# Redesigning a minibinder for a Gilvimarinus histidine kinase

The target is a histidine kinase from Gilvimarinus, possibly just one domain of it.

Target sequence: MDDNYRKLIHDARNPLNNISVHAELSKLALQTSADIDKAVASLDVILTECQRCSATLQQLADELDTDK

Starting binder: MSLLQKVLSILEEYAKDSTISSFAKQVIKGAIALLEGQEDEDFSVKSAEHMVQFLERFLARSSDPEDRKVYQEIINAFKELIKEAKQ

Computed backbone of the complex, before any changes:
């Protein structure tokens, strides 16, 4: 079962990585060109990835409870 | 070449690097996509300084030695461009 937990941890890390990149891209868009539309688009990606990360962590919690 | 085009040229060269992680490629390609929409005359030394800060944040958080090397090389190249532009 270690491989299944590793996969779920990896699946939660992917949304976190995407959140990190898009947070920095949102800041950069504002700093270099004041491009509000590009900044908002990156923030929308962040919000979607937050939901995906939450769902993946819930699945991990459920798997841990099942394996007790 | 304009400051913007020099910055883009450096990023595009490193985006081809086969030794860095897919995450680092995403960082570099994201920056390229953002900058390709800008006009040369709107990209200042201050803009290039923001690009350095952008990369420094990823360098600080990375533990992958190849990713760290590439981030540092791009940062150093941008700092040389900034130094030249201030003359």

Every structure and outcome here is a model's prediction rather than a laboratory measurement.

## Round 1: Lys30, Ser31 and Asn50

With lysine in place of Gly30, serine in place of Ala31 and asparagine in place of His50, the binder ranked far lower. The model could not place it confidently. Gly30 and Ala31 had grazed the target's Leu25, and His50 had rested against its Gln31. Larger polar groups beside that leucine may have fitted poorly.

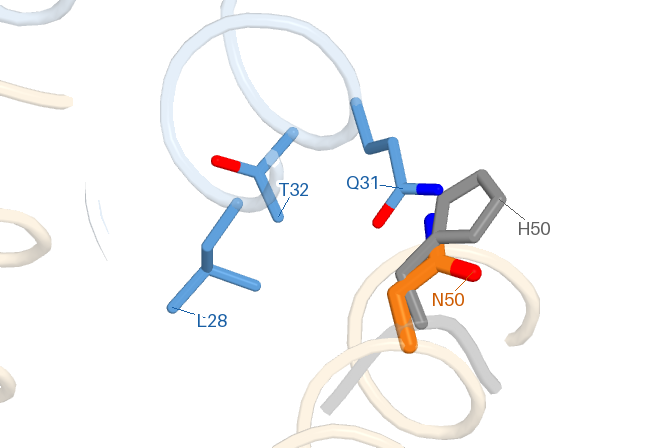
Asparagine in place of His50 near Leu28, Gln31 and Thr32, with the old side chain gray, the new one orange and target residues blue. Throughout, dashed lines are the polar contacts of just the one model drawn; only those that persist from model to model count as bonds in the text.

## Round 2: Leu50 and Val61

Leucine in place of His50 and valine in place of Arg61 were computed to be unfavorable. Leu50 touched the target's Thr32 as well as Gln31, but Val61 could not keep arginine's salt bridge to target Glu24. That loss probably outweighed the added packing.

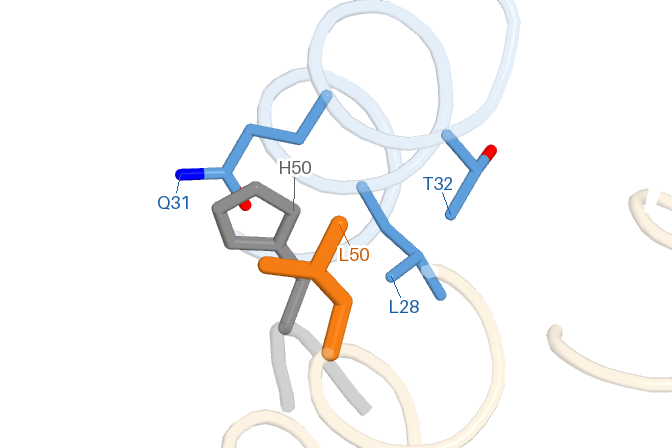
Leucine in place of His50, with target Leu28, Gln31 and Thr32.

## Round 3: Tyr50, Pro51 and Leu58

A design with tyrosine in place of His50, proline in place of Met51 and leucine in place of Phe58 was predicted to bind far worse. No reliable complex emerged. Met51 had covered the target's Leu28, and Phe58 its Val21 and Glu24. Shrinking both may have weakened the nonpolar contact, and proline can also distort a helix.

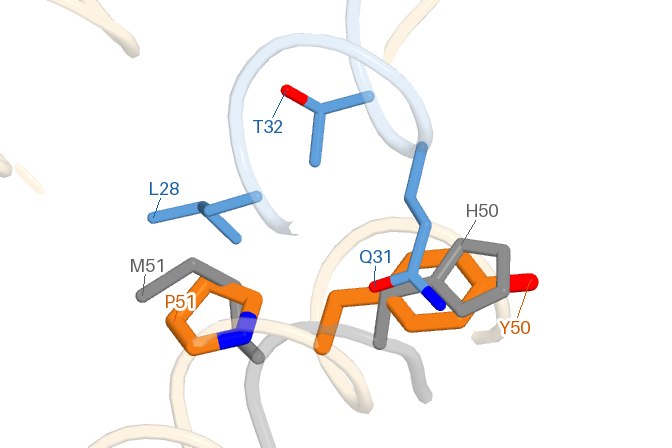
Tyrosine in place of His50 and proline in place of Met51, with target Leu28, Gln31 and Thr32.

## Round 4: Lys26 and Ile34

Lysine in place of Gln26 and isoleucine in place of Leu34 ranked higher, and this design became the parent. Lys26 kept the hydrogen bond to target Asn18 but lost contact with Val21. Ile34 retained leucine's packing on target Leu25, Leu28 and Ala29 and its backbone hydrogen bond to Lys38, and now packed against that lysine too. The binder's Ala33 and Glu36 gained backbone hydrogen bonds to the same residue, suggesting a snugger fit at the end of helix 2.

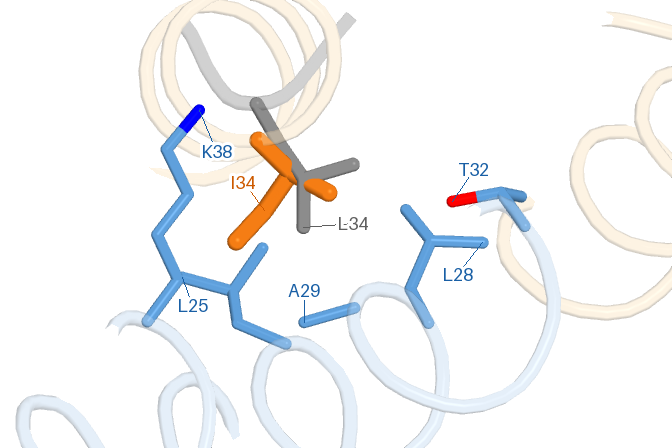
Isoleucine in place of Leu34, with target Leu25, Leu28, Ala29, Thr32 and Lys38.

## Round 5: Arg46 and Lys77

Arginine in place of Lys46 and lysine in place of Ala77 left the ranking about level, so the parent stayed. Neither position engaged the target steadily before or after, although the binder's Gln38 picked up contact with target Thr32.

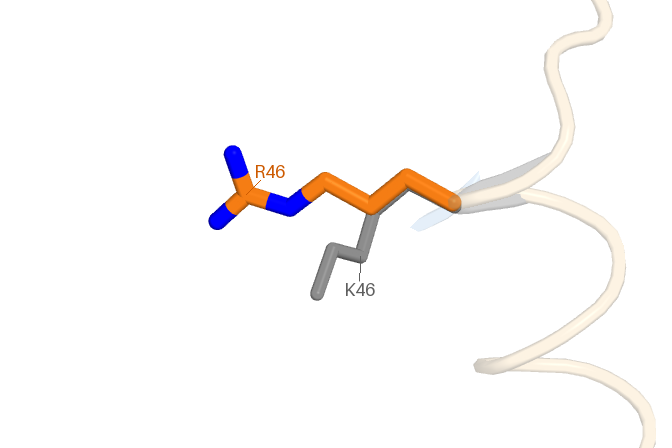
Arginine in place of Lys46, with no target residue near enough to draw.

## Round 6: Gln34, Ile50 and Lys58

Glutamine in place of Ile34, isoleucine in place of His50 and lysine in place of Phe58 proved far inferior by the score. The binder's placement became uncertain. Ile34 and Phe58 had covered the target's Leu25, Leu28 and Val21, greasy surfaces that polar replacements would probably suit badly.

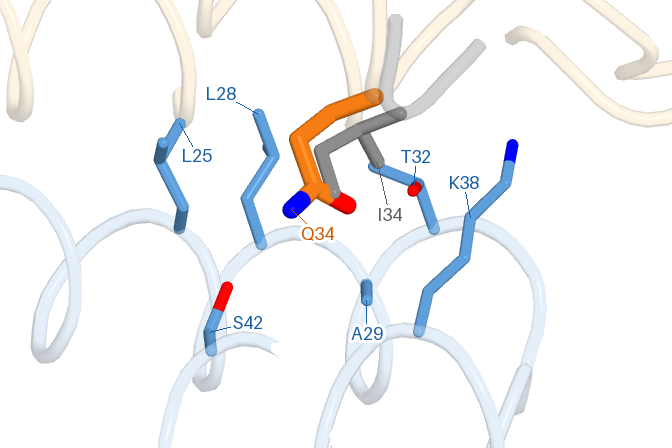
Glutamine in place of Ile34, with target Leu25, Leu28, Ala29, Thr32, Lys38 and Ser42.

## Round 7: His23, Ile38 and Asn66

Histidine in place of Phe23, isoleucine in place of Gln38 and asparagine in place of Glu66 made little predicted difference and were not kept. His23 held target Val21 but lost Asn17, while the binder's Lys26 gained Val21. Ile38 traded target Ser33 for Thr32 and Ala34, and position 66 still had no steady partner. Gains and losses may have canceled.

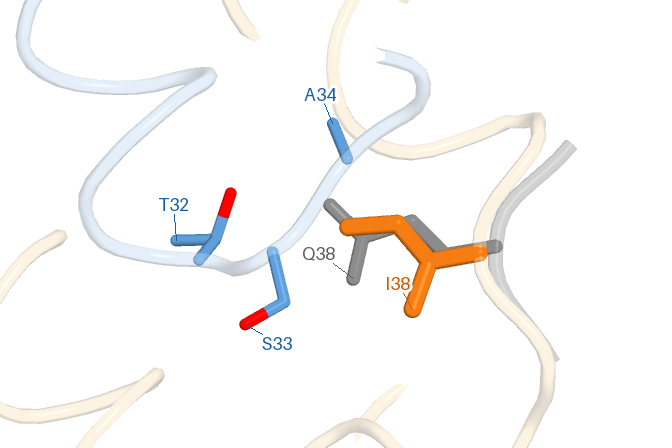
Isoleucine in place of Gln38, with target Thr32, Ser33 and Ala34.

## Round 8: Tyr23, Gln51 and Met54

The binder ranked far lower with tyrosine in place of Phe23, glutamine in place of Met51 and methionine in place of Phe54. The model found no convincing arrangement. Met51 and Phe54 had both pressed on the target's Leu28, so a polar amide and the loss of a flat ring plausibly undermined that patch.

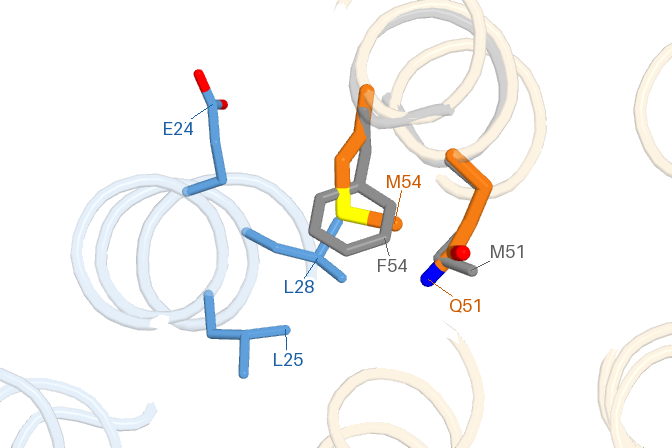
Methionine in place of Phe54 and glutamine in place of Met51, with target Glu24, Leu25 and Leu28.

## Round 9: Ser34, Tyr36 and Leu51

Serine in place of Ile34, tyrosine in place of Glu36 and leucine in place of Met51 were predicted to bind worse. Positions 34 and 36 kept their backbone hydrogen bonds to target Lys38, and Leu51 still met Leu28. Little Ser34, however, lost all of isoleucine's packing, the likeliest cause.

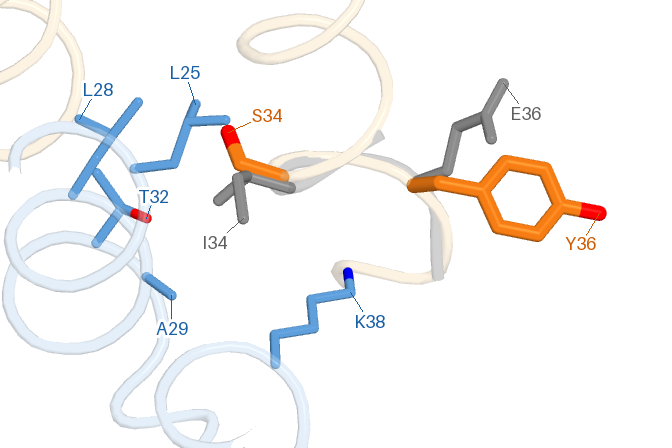
Serine in place of Ile34 and tyrosine in place of Glu36, with target Leu25, Leu28, Ala29, Thr32 and Lys38.

## Round 10: Ile38, Asp47 and Pro50

Isoleucine in place of Gln38, aspartate in place of Ser47 and proline in place of His50 ranked far higher, giving a new parent. All three met the target's loop. Asp47 still packed on Thr32 and added hydrogen bonds to the side chain and backbone of Ser33, a natural role for a short carboxylate. Pro50 touched Thr32 alongside Gln31, and Ile38 reached Ala34 alongside Ser33.

Elsewhere, the binder's Asp42 formed a backbone hydrogen bond with target Ser33 and its Val27 met target Val21, while its Ile34 lost the bond to Lys38. A firmer hold on the loop probably explains the gain, though no change was tested alone.

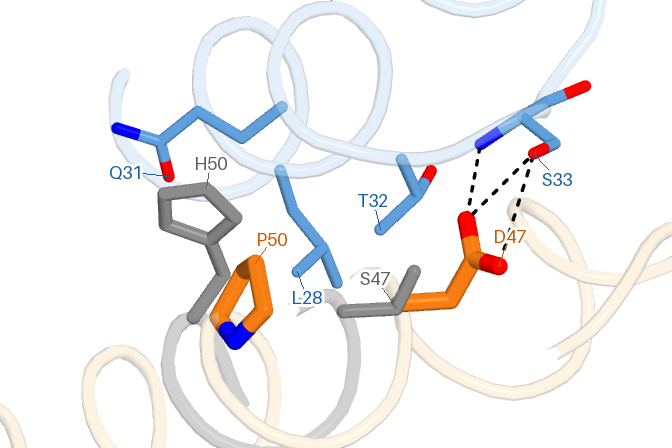
Proline in place of His50 and aspartate in place of Ser47, with target Leu28, Gln31, Thr32 and Ser33.

## Round 11: Leu26, Gln38 and Ser47

Leucine in place of Lys26, glutamine in place of Ile38 and serine in place of Asp47 were computed to be strongly unfavorable. Leu26 exchanged the hydrogen bond to target Asn18 for packing on Val21, and Gln38 lost target Ala34. Ser47 bonded to the target's Thr32 backbone, but the Ser33 bonds from binder positions 42 and 47 vanished. Proline at 50 evidently could not sustain the gain in this setting.

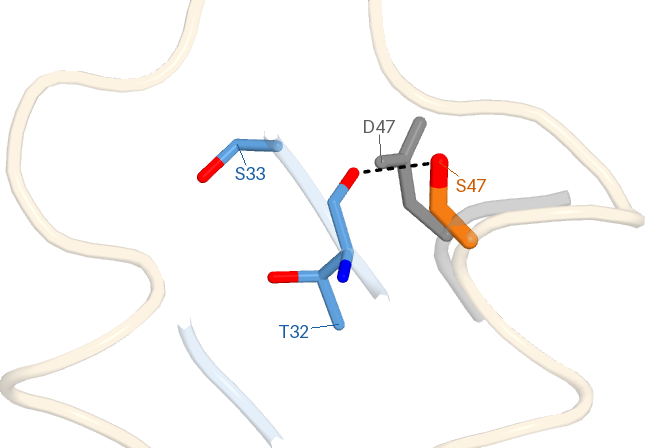
Serine in place of Asp47, with target Thr32 and Ser33.

## Round 12: Glu47 and Glu57

With glutamate in place of both Asp47 and Arg57, the design was predicted to bind far worse. Glu47 kept the charge but lost the hydrogen bonds to target Ser33, perhaps because it was too long. Arg57 had formed a salt bridge with target Glu24, despite lying near Lys27; Glu57 instead set one negative charge against another.

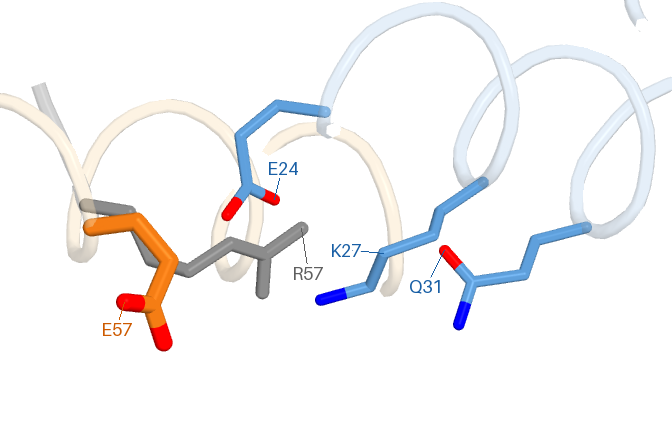
Glutamate in place of Arg57, with target Glu24, Lys27 and Gln31.

## Round 13: Asp36 and Arg46

Aspartate in place of Glu36 and arginine in place of Lys46 ranked about even, leaving the parent unchanged. Asp36 turned a glancing contact with target Lys38 into a salt bridge and a backbone hydrogen bond, while position 46 still only brushed target Gln31. The contacts do not explain why this brought no benefit.

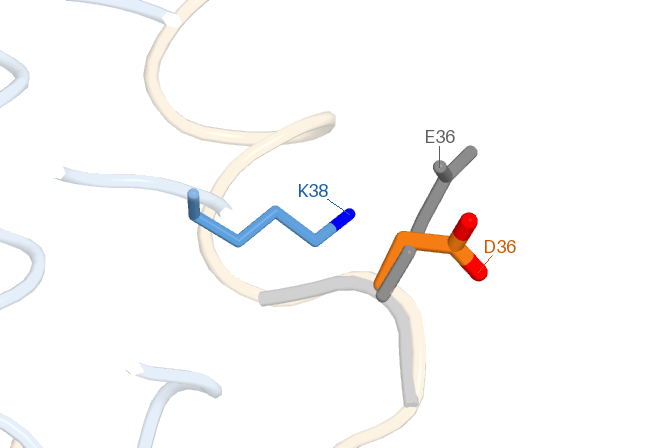
Aspartate in place of Glu36, with target Lys38.

## Round 14: Tyr23, Thr47 and Tyr54

Tyrosine in place of both Phe23 and Phe54, with threonine in place of Asp47, was far inferior by the score. Both rings kept their partners, but Thr47 lost the hydrogen bonds to target Ser33, and the binder's Val27, Ile34 and Ile38 all shed packing. The loosened loop contact may be responsible, though the added hydroxyls could have contributed.

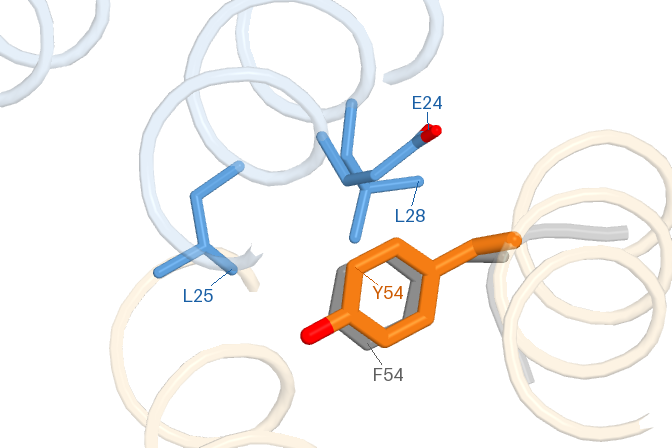
Tyrosine in place of Phe54, with target Glu24, Leu25 and Leu28.

## Round 15: Tyr23 and Phe30

Tyrosine in place of Phe23 and phenylalanine in place of Gly30 ranked lower. Phe30 packed on target His22 and Leu25, which glycine had at most skimmed. Yet Tyr23 lost target Asn17, and the binder's Val27 lost Val21, so the new bulk may have nudged helix 2 away.

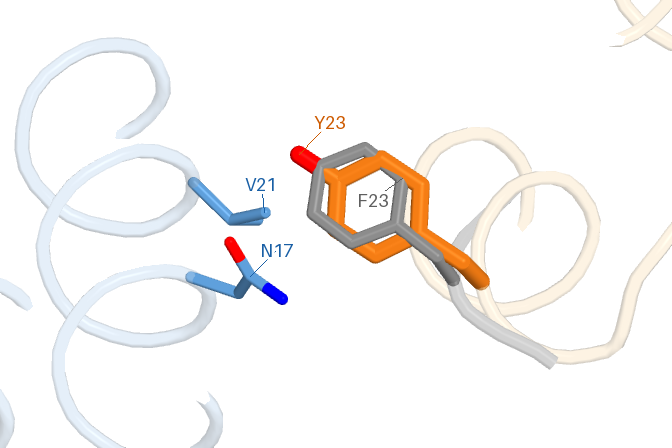
Tyrosine in place of Phe23, with target Asn17 and Val21.

## Round 16: Val34 and Glu47

Valine in place of Ile34 and glutamate in place of Asp47 were computed to be unfavorable. Val34 preserved the packing on target Leu25, Leu28 and Ala29 and regained the backbone bond to Lys38. Glu47 again missed target Ser33, as did the binder's Asp42, making the longer acid the stronger suspect.

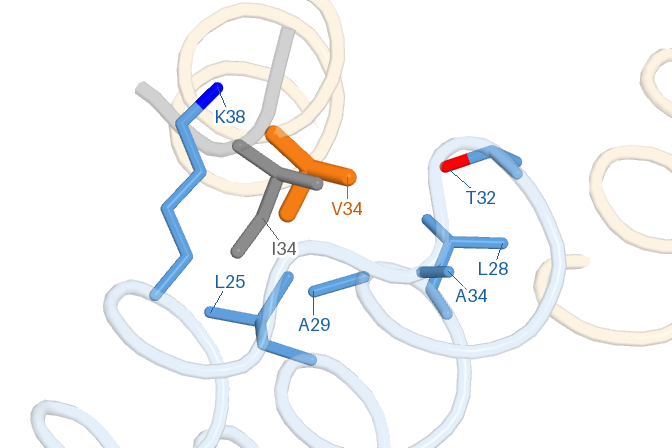
Valine in place of Ile34, with target Leu25, Leu28, Ala29, Thr32, Ala34 and Lys38.

## Round 17: Glu38 and Gln54

Glutamate in place of Ile38 and glutamine in place of Phe54 were predicted to bind far worse. The model could not settle on a binding position. Ile38 had leaned on target Ser33 and Ala34, and Phe54 had spanned Glu24, Leu25 and Leu28. Polar replacements probably could not reproduce that packing.

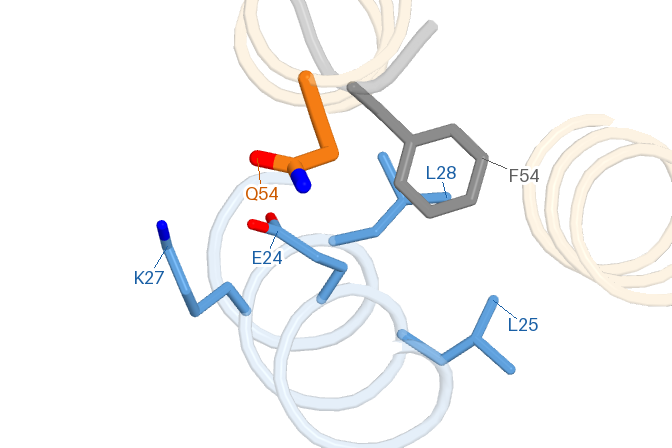
Glutamine in place of Phe54, laid onto the parent's pose, with target Glu24, Leu25, Lys27 and Leu28.

## The final design

The best design came from round 10, carrying Lys26 and Ile34 from round 4 plus Ile38, Asp47 and Pro50. It ranked far above the start, with a confidently predicted interface.

Final binder: MSLLQKVLSILEEYAKDSTISSFAKKVIKGAIAILEGIEDEDFSVKDAEPMVQFLERFLARSSDPEDRKVYQEIINAFKELIKEAKQ

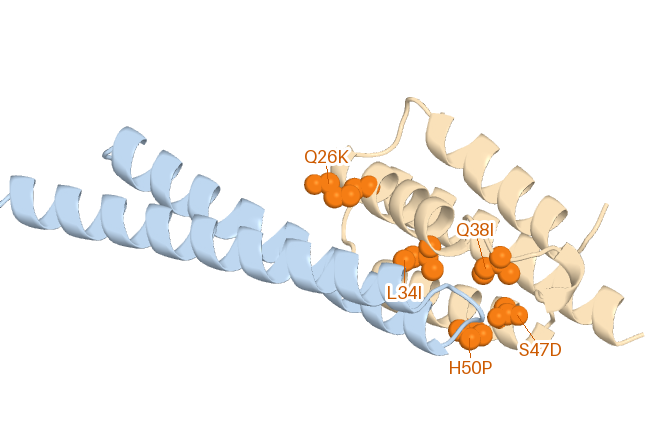
The final complex, with the target pale blue, the binder pale orange and side chains that differ from the start as orange spheres.

## What this target wants

Since changes always came in groups, these preferences are inferences. The predictions favor nonpolar cover for the target's Val21, Leu25 and Leu28, supplied by the binder's Phe23, Val27, Ile34, Met51, Phe54 and Phe58. Around that core, they favor arginines at binder positions 57 and 61 facing target Glu24, and a hydrogen-bonding residue such as Lys26 facing Asn18.

At the target's loop, they favor Asp47 bonded to Ser33, flanked by the binder's Ile38 and Pro50. Every design that replaced this aspartate ranked lower, even with glutamate.

The predictions argue against polar residues at binder positions 34, 51, 54 and 58, large side chains at 30 and a negative charge facing target Glu24. An added salt bridge to target Lys38 brought no computed advantage.